# Side-chain substitutions in a minibinder against an IS110 family transposase

The surface covered by the binder comprised the ends of two helices, the loops that follow them, a short stretch of strand and a proline-rich loop near the C-terminus. It belongs to an IS110 family transposase from Gammaproteobacteria, of which the sequence used may be a single domain.

Target sequence: MPSVIGIDIAKHTFDLAALQPNCKYRTKAKLANDKAGFAVLRDWLNKHSEPGAWVVMEATGIHHEALAEWLLEQGYRVCVLNPAQIAHYARSQLQRVKTDKVDAKLIAEYGERHQDELRPWQPEPRAVKR

Starting sequence of the 87-residue binder: GEEEERRRRERRRRFYRRQAEAMFKRFRFYAEKYFPESSRQFRQFERELQRELREFRRAMRRGEDPEDLFNRFFARLLRLWREFRRQ

This is the structural model for those sequences.
Amino acid sequence: MPSVIGIDIAKHTFDLAALQPNCKYRTKAKLANDKAGFAVLRDWLNKHSEPGAWVVMEATGIHHEALAEWLLEQGYRVCVLNPAQIAHYARSQLQRVKTDKVDAKLIAEYGERHQDELRPWQPEPRAVKR
Amino acid sequence: GEEEERRRRERRRRFYRRQAEAMFKRFRFYAEKYFPESSRQFRQFERELQRELREFRRAMRRGEDPEDLFNRFFARLLRLWREFRRQ
């Protein structure tokens, strides 16, 4: 019964979506990809989710790492999907959804359908450059 | 080499230990929204959460796989949460 929150994250902002029991999505867009936006997300999660919810996002270079690490520190389960995996899913849904664009709703849907297969994300140890 | 592999295993164990502790605090925080900390319902739930965290820590010391332990710990916390929410 845990909720899944899908996050579409970019360099400066992110959007979120969560599937409600009535099969409609609760969404919020254009949260800043920084500490201020993270606090807004936490307040949203406190109000609209339950403990143990999955927060699912796509790897986007390094842009997802700060939020993912922060969410882990707050005690949420975080899954970071391989871009190829979510892109493949998007293509498989093209006839139903009429687009192969990856957004927060699609990511949330993927997480809901594949909850038993989600793996917790771990930040990689900092590597010595060179 | 063997030293680097040992460090990786230690980092992995530390990661899951920290995750379990953060998750314990998260579940406790959500419970505060439904019952005062002085209530019977909250105190019972908190005792059960603490019992699970102690069992997690003991199993970690015995050398069980940290990911498997965390998954078991989480499943038990969810069960406790569902019971708590039915009160």

The binder met this surface with helices 1 and 3. All structures and outcomes described here were computed rather than measured. Each mutant was made from the best design so far, and its substitutions were carried forward only where stated.

## Helix 1 and the target's loops

A22N replaced a binder alanine that only grazed target residues Leu72 to Gly75. Once it was made, the binder was predicted to grip about as tightly as the starting design. Asn22 hydrogen-bonded to the target's Leu72 backbone and packed on Glu73, perhaps gaining only enough to offset the displacement of water.

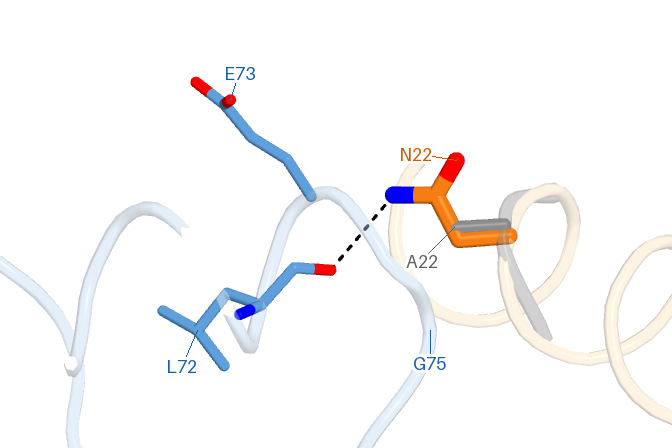
A22N beside target Leu72, Glu73 and Gly75, with the old side chain gray, the new one orange and target residues blue. Here and below, any dashes link polar atoms that lie close in one sampled model; some don't hold up in repeat predictions, and the text doesn't count them.

F15D+Y16F altered Phe15, which lay against target Leu72, Gln122 and Pro123, and Tyr16, which packed on and hydrogen-bonded to Gln122. Binding was expected to stay level. Asp15 made no steady contact and Phe16 kept only the packing, but a new hydrogen bond from binder Gln19 to Gln122 may have compensated.

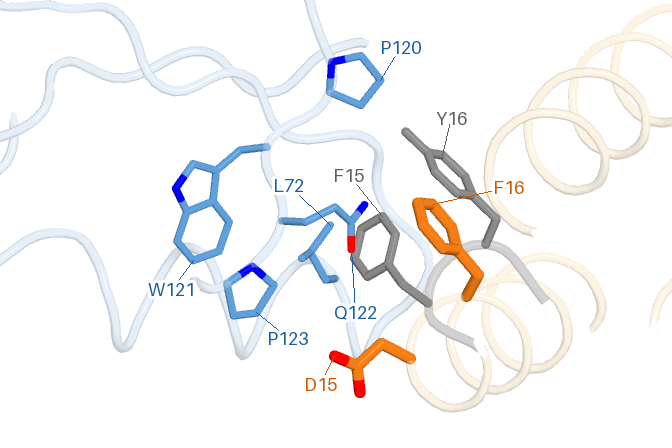
F15D+Y16F with target Leu72 and Pro120 to Pro123.

R11L+F27Y changed Arg11, which rested on target Pro125, and Phe27, which covered Pro51 and Gly52. The computed outcome was negative for binding. Both new residues kept that packing, while binder Arg26 exchanged its hydrogen bonds to target Asn46 and the Gln74 backbone for one to the Pro51 backbone. This rearrangement may have been costly, but neither substitution could be blamed individually.

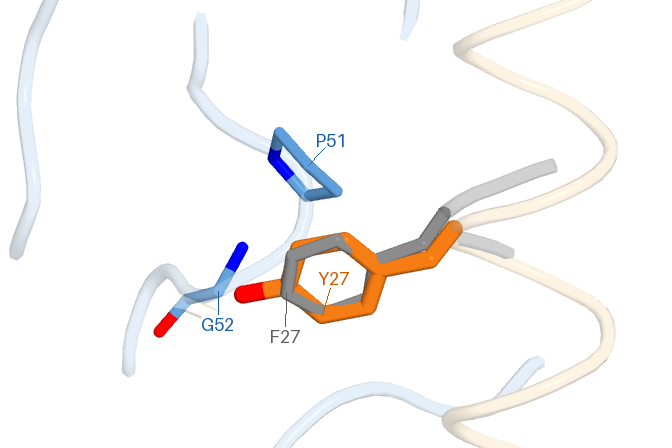
F27Y with target Pro51 and Gly52.

R11Y+F29N again replaced the arginine on target Pro125, along with a phenylalanine that packed on target Asn46. In short, no change in binding was predicted. Tyr11 stayed on Pro125 and hydrogen-bonded to the Pro123 backbone, whereas Asn29 lost steady contact. A gain and a loss may have cancelled, or both may have been unimportant.

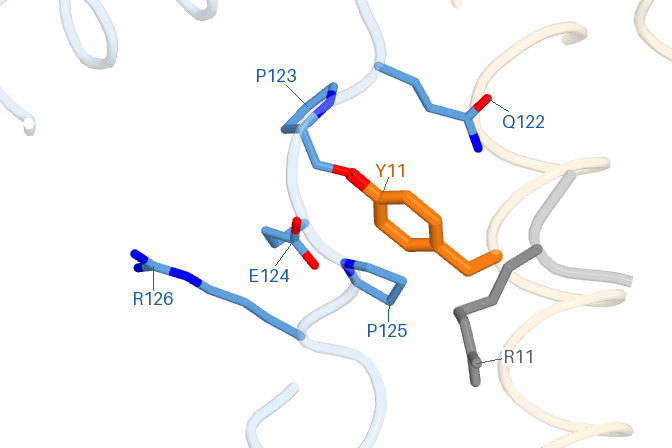
R11Y with target residues Gln122 to Arg126.

## The surface around target Asn46, Pro51 and Arg77

R11Y+Y30R combined the same change beside target Pro125 with replacement of Tyr30, which packed on target Asn46, Glu50 and Pro51 and hydrogen-bonded to Ser49 and the Leu45 backbone. With both made, the binder was predicted to grip more tightly, and the pair was carried forward.

Tyr11 again reached the Pro123 backbone. Arg30 hydrogen-bonded to the backbones of Asn46 and Ser49 and packed on Asn46 and Pro51, plausibly because arginine's hydrogen-bond donors suit the carbonyls exposed where a helix ends. In binder helix 3, Phe70 met target Arg77, and Arg82 formed a salt bridge with target Glu50. Binder Phe29 and Lys33 drew away from Asn46, and Trp81 lost its bond to Glu50. Neither substitution was tested alone, so the credit belonged to the pair.

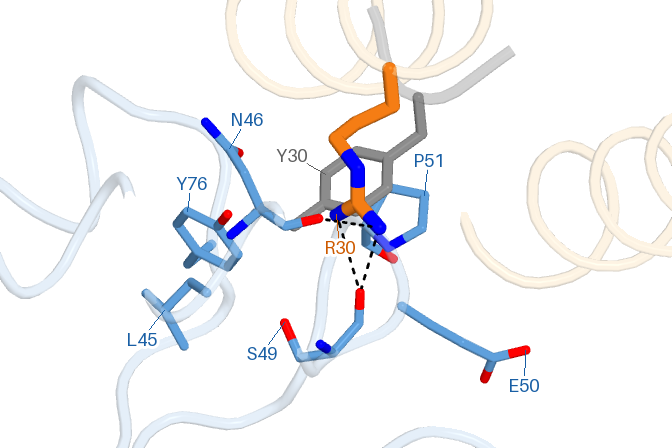
Y30R with target Leu45, Asn46, Ser49, Glu50, Pro51 and Tyr76.

F29Y added a hydroxyl to a ring that now only brushed target Asn46. Binding was expected to remain level with the best design so far. Tyr29 was equally peripheral, which probably left the hydroxyl with little to do.

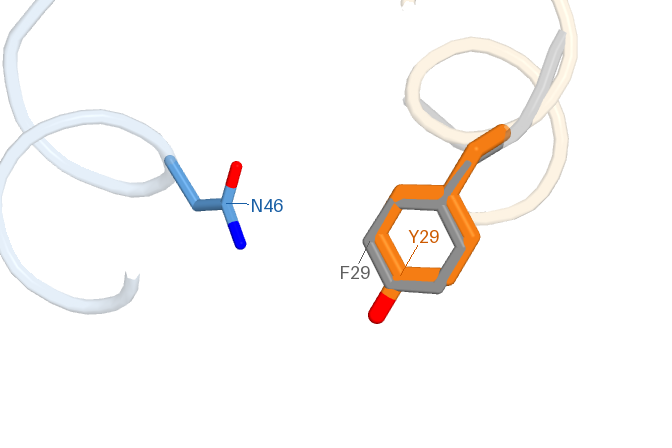
F29Y beside target Asn46.

R26N shortened an arginine that packed on target Pro51 and Tyr76 and hydrogen-bonded to Asn46 and to the side chain and backbone of Gln74. The computed outcome was strongly positive for binding, and the substitution was carried forward. Asn26 gave up those hydrogen bonds and simply packed on Gln74 and Tyr76, while binder Arg30 gained a hydrogen bond to Tyr76. The smaller, neutral residue may have relieved crowding and charge repulsion one helical turn from Arg30.

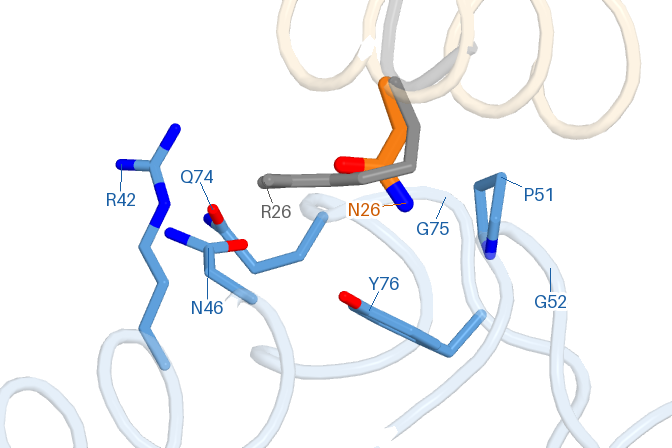
R26N with target Arg42, Asn46, Pro51, Gly52 and Gln74 to Tyr76.

K33L+F70Y changed Lys33, in marginal contact with target Asn46 and Lys47, and Phe70, which lay on target Arg77. The prediction, in brief, was unchanged binding. Leu33 packed on Asn46, and Tyr70 preserved the aromatic contact with Arg77. Binder Gln19 gained a bond to the target's Leu72 backbone, possibly offset by binder Arg12 approaching the like charge of target Arg119.

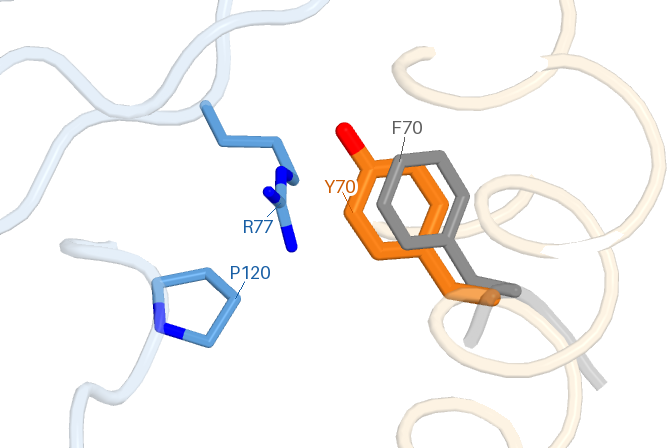
F70Y with target Arg77 and Pro120.

## The N-terminal part of helix 1 and the rim of the interface

E2P replaced a glutamate with no steady target contact. The resulting binder was predicted to hold on about as tightly as the best design so far. Pro2 was also clear of the target, and proline is usually tolerated at the start of a helix.

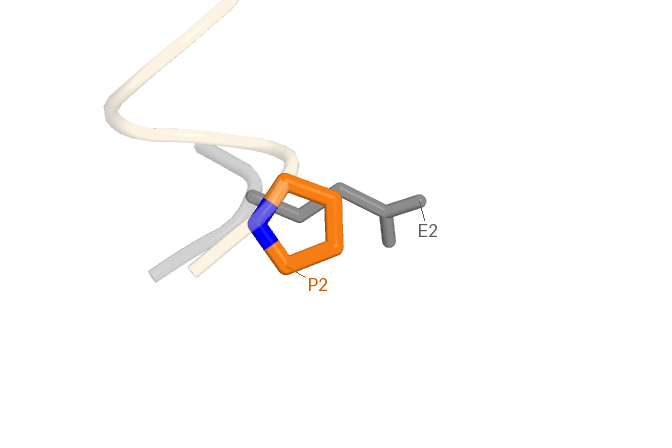
E2P, with no target residue close enough to be drawn.

Y11P+L78P replaced Tyr11, which engaged target Pro123 and Pro125, and Leu78, which skimmed target Glu50. Binding was expected to decrease sharply. Neither proline made steady contact, binder Arg30 lost its bond to the target's Asn46 backbone, and the salt bridge from binder Arg82 to Glu50 disappeared. Proline lacks the backbone NH needed within a helix, so either or both may have distorted the binder.

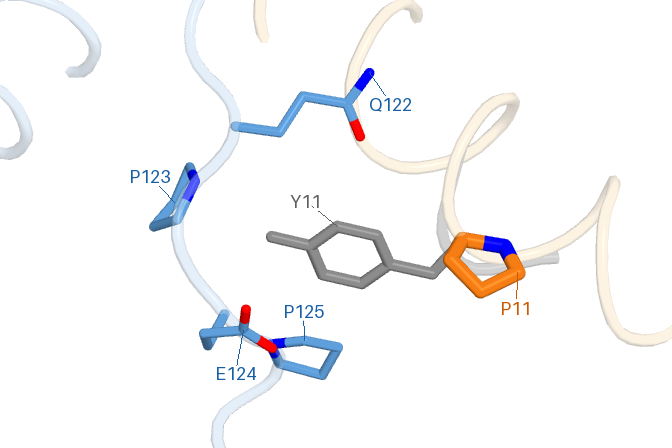
Y11P with target residues Gln122 to Pro125.

R12L+A22N altered two residues at the rim, Arg12 near target Gln122 and Ala22 near target Leu72 to Gly75. The computed outcome was flat for binding. Leu12 remained marginal, and Asn22 again bonded to the Leu72 backbone and packed on Glu73, apparently to little benefit.

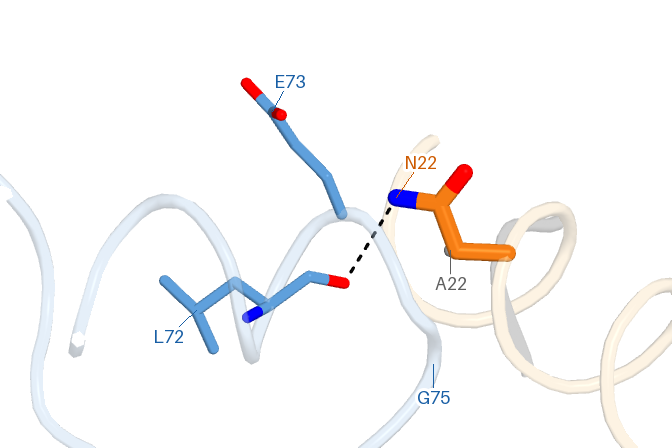
A22N, from R12L+A22N, with target Leu72, Glu73 and Gly75.

A22N was next made alone, replacing the same lightly touching alanine in the best design so far. In short, binding was likely unchanged. Asn22 repeated its contacts and binder Leu78 settled against target Glu50, suggesting that Leu12 had not been masking a gain.

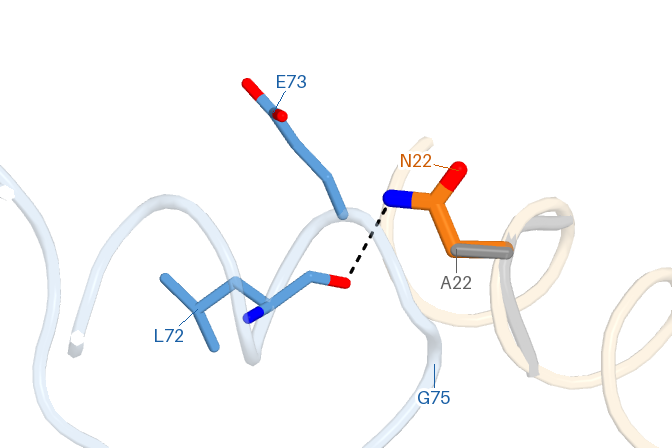
A22N alone, with target Leu72, Glu73 and Gly75.

E2P+A22N combined the changes at the free glutamate and the rim alanine. With both in place, the predicted grip was about the same. Pro2 stayed away from the target and Asn22 met Leu72 and Glu73 as before, with no sign that the two cooperated.

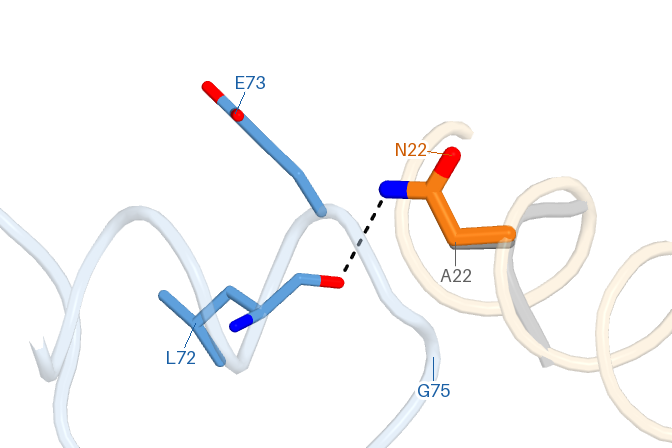
A22N, from E2P+A22N, with target Leu72, Glu73 and Gly75.

## The Tyr76 region and the approach of helix 3

N26F+R30M replaced Asn26, which packed on target Gln74 and Tyr76, and Arg30, which packed on Asn46 and Pro51 and bonded to Tyr76 and the Asn46 and Ser49 backbones. Binding was expected to fall far below that of the best design so far.

Phe26 lay on Pro51, Gly75 and Tyr76, while Met30 kept only the Pro51 contact. Binder Phe70 left target Arg77, and target Glu50 switched from binder Arg82 to Trp81 and Arg85. Renewed bulk at position 26 and lost hydrogen bonds at position 30 were both plausible causes, and could not be separated.

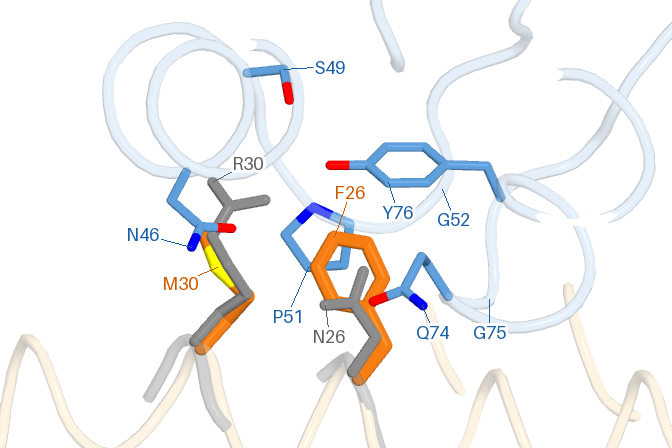
N26F+R30M with target Asn46, Ser49, Pro51, Gly52 and Gln74 to Tyr76.

D65P changed a binder loop residue that had no steady target contact. The computed effect on binding was neutral. Pro65 also stayed clear, and the loop presumably accommodated its ring. Small contact gains elsewhere, including binder Phe15 on target Pro120, brought no evident advantage.

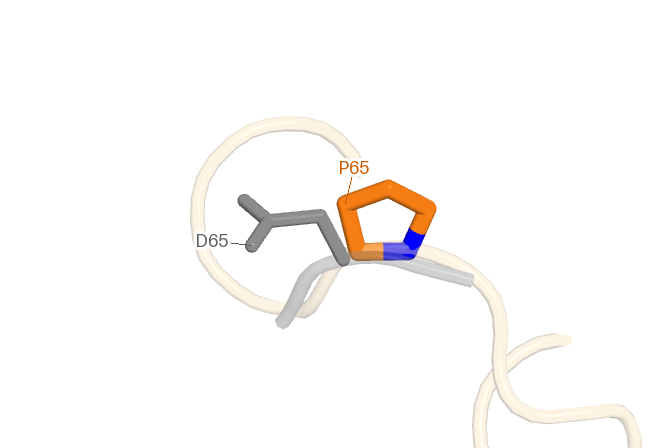
D65P, with no target residue near enough to be shown.

N71M replaced a helix 3 asparagine that did not steadily touch the target. The prediction, put briefly, was no change in binding. Met71 reached target Trp54 and Pro120, suitable partners for a nonpolar side chain, and binder Gln19 and Asn26 gained bonds to the target backbone. The loss of the bond from binder Arg30 to target Tyr76 may have offset these gains.

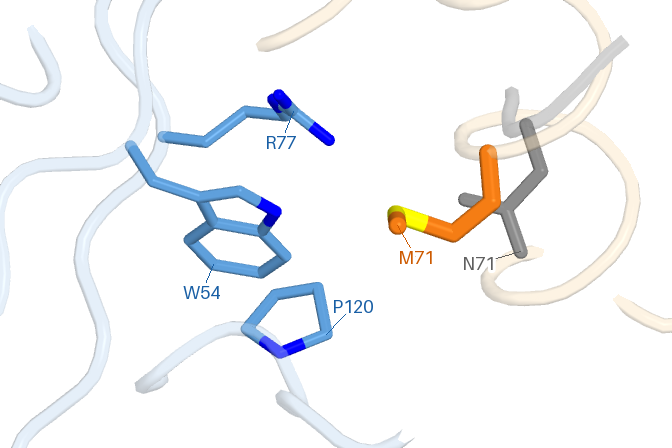
N71M with target Trp54, Arg77 and Pro120.

R30P removed the arginine that spanned target Asn46, Ser49, Pro51 and Tyr76. Once it was made, the binder was predicted to grip far more loosely. No binding arrangement could be modelled with confidence, so new contacts could not be assigned. Proline probably both disrupted helix 1 and removed the hydrogen bonds at this site.

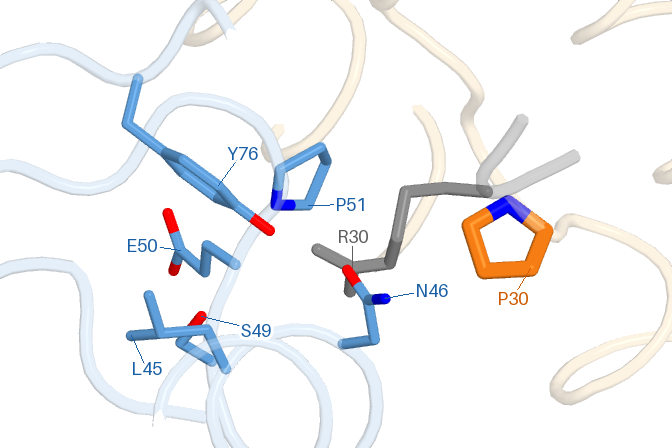
R30P with target Leu45, Asn46, Ser49, Glu50, Pro51 and Tyr76.

F15Q+F70D replaced two aromatic residues, Phe15 on target Leu72, Gln122 and Pro123, and Phe70 on target Arg77. Binding was expected to hold level. Gln15 kept only the Gln122 contact, and Asp70 barely reached Arg77 and Pro120, forming no salt bridge. New packing by binder Tyr11, Tyr16 and Ala22 may have compensated, or the rings may have contributed little.

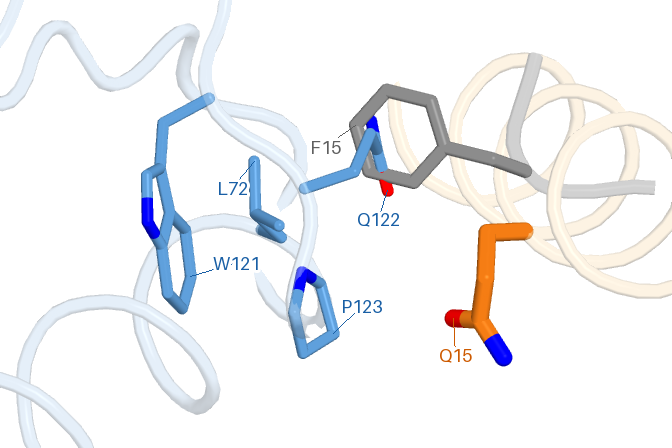
F15Q with target Leu72, Trp121, Gln122 and Pro123.

## The interface as a whole

The best design overall carried R11Y+R26N+Y30R. It was predicted to bind far better than the starting design, with a confidently modelled interface.

Final sequence: GEEEERRRREYRRRFYRRQAEAMFKNFRFRAEKYFPESSRQFRQFERELQRELREFRRAMRRGEDPEDLFNRFFARLLRLWREFRRQ

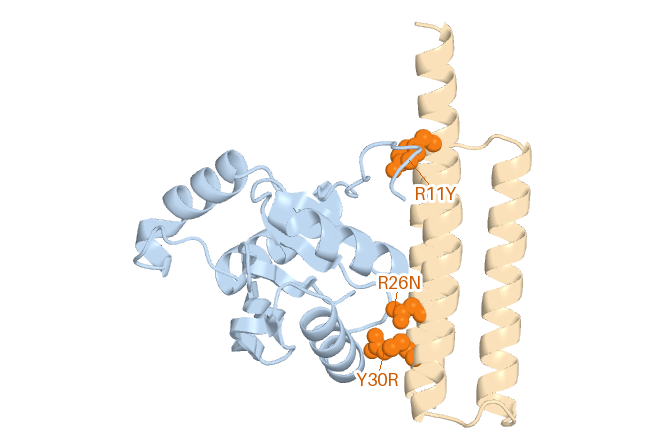
The final complex, with the target pale blue, the binder pale orange and side chains that differ from the start as orange spheres.

The predictions favored a binder centred on positions 26 and 30. At 26, a compact, neutral asparagine against target Gln74 and Tyr76 gave the clearest gain. At 30, they favored a long hydrogen-bond donor, arginine, reaching Tyr76 and the Asn46 and Ser49 backbones. Arg30 arrived together with Tyr11, whose ring lay on target Pro125 and whose hydrogen bond reached the Pro123 backbone.

Around this centre, binder Phe27 and Trp81 covered target Pro51, Met23 and Phe74 packed on Arg77, and Arg82 paired with Glu50, although their contributions were not isolated. Positions 2, 12, 15, 16, 22, 29, 33, 65, 70 and 71 tolerated the changes tried, and extra contacts there brought no predicted gain. The predictions disfavored proline within the contacting helices, the pairing of Leu11 with Tyr27, and replacement of both Asn26 and Arg30 by large nonpolar side chains.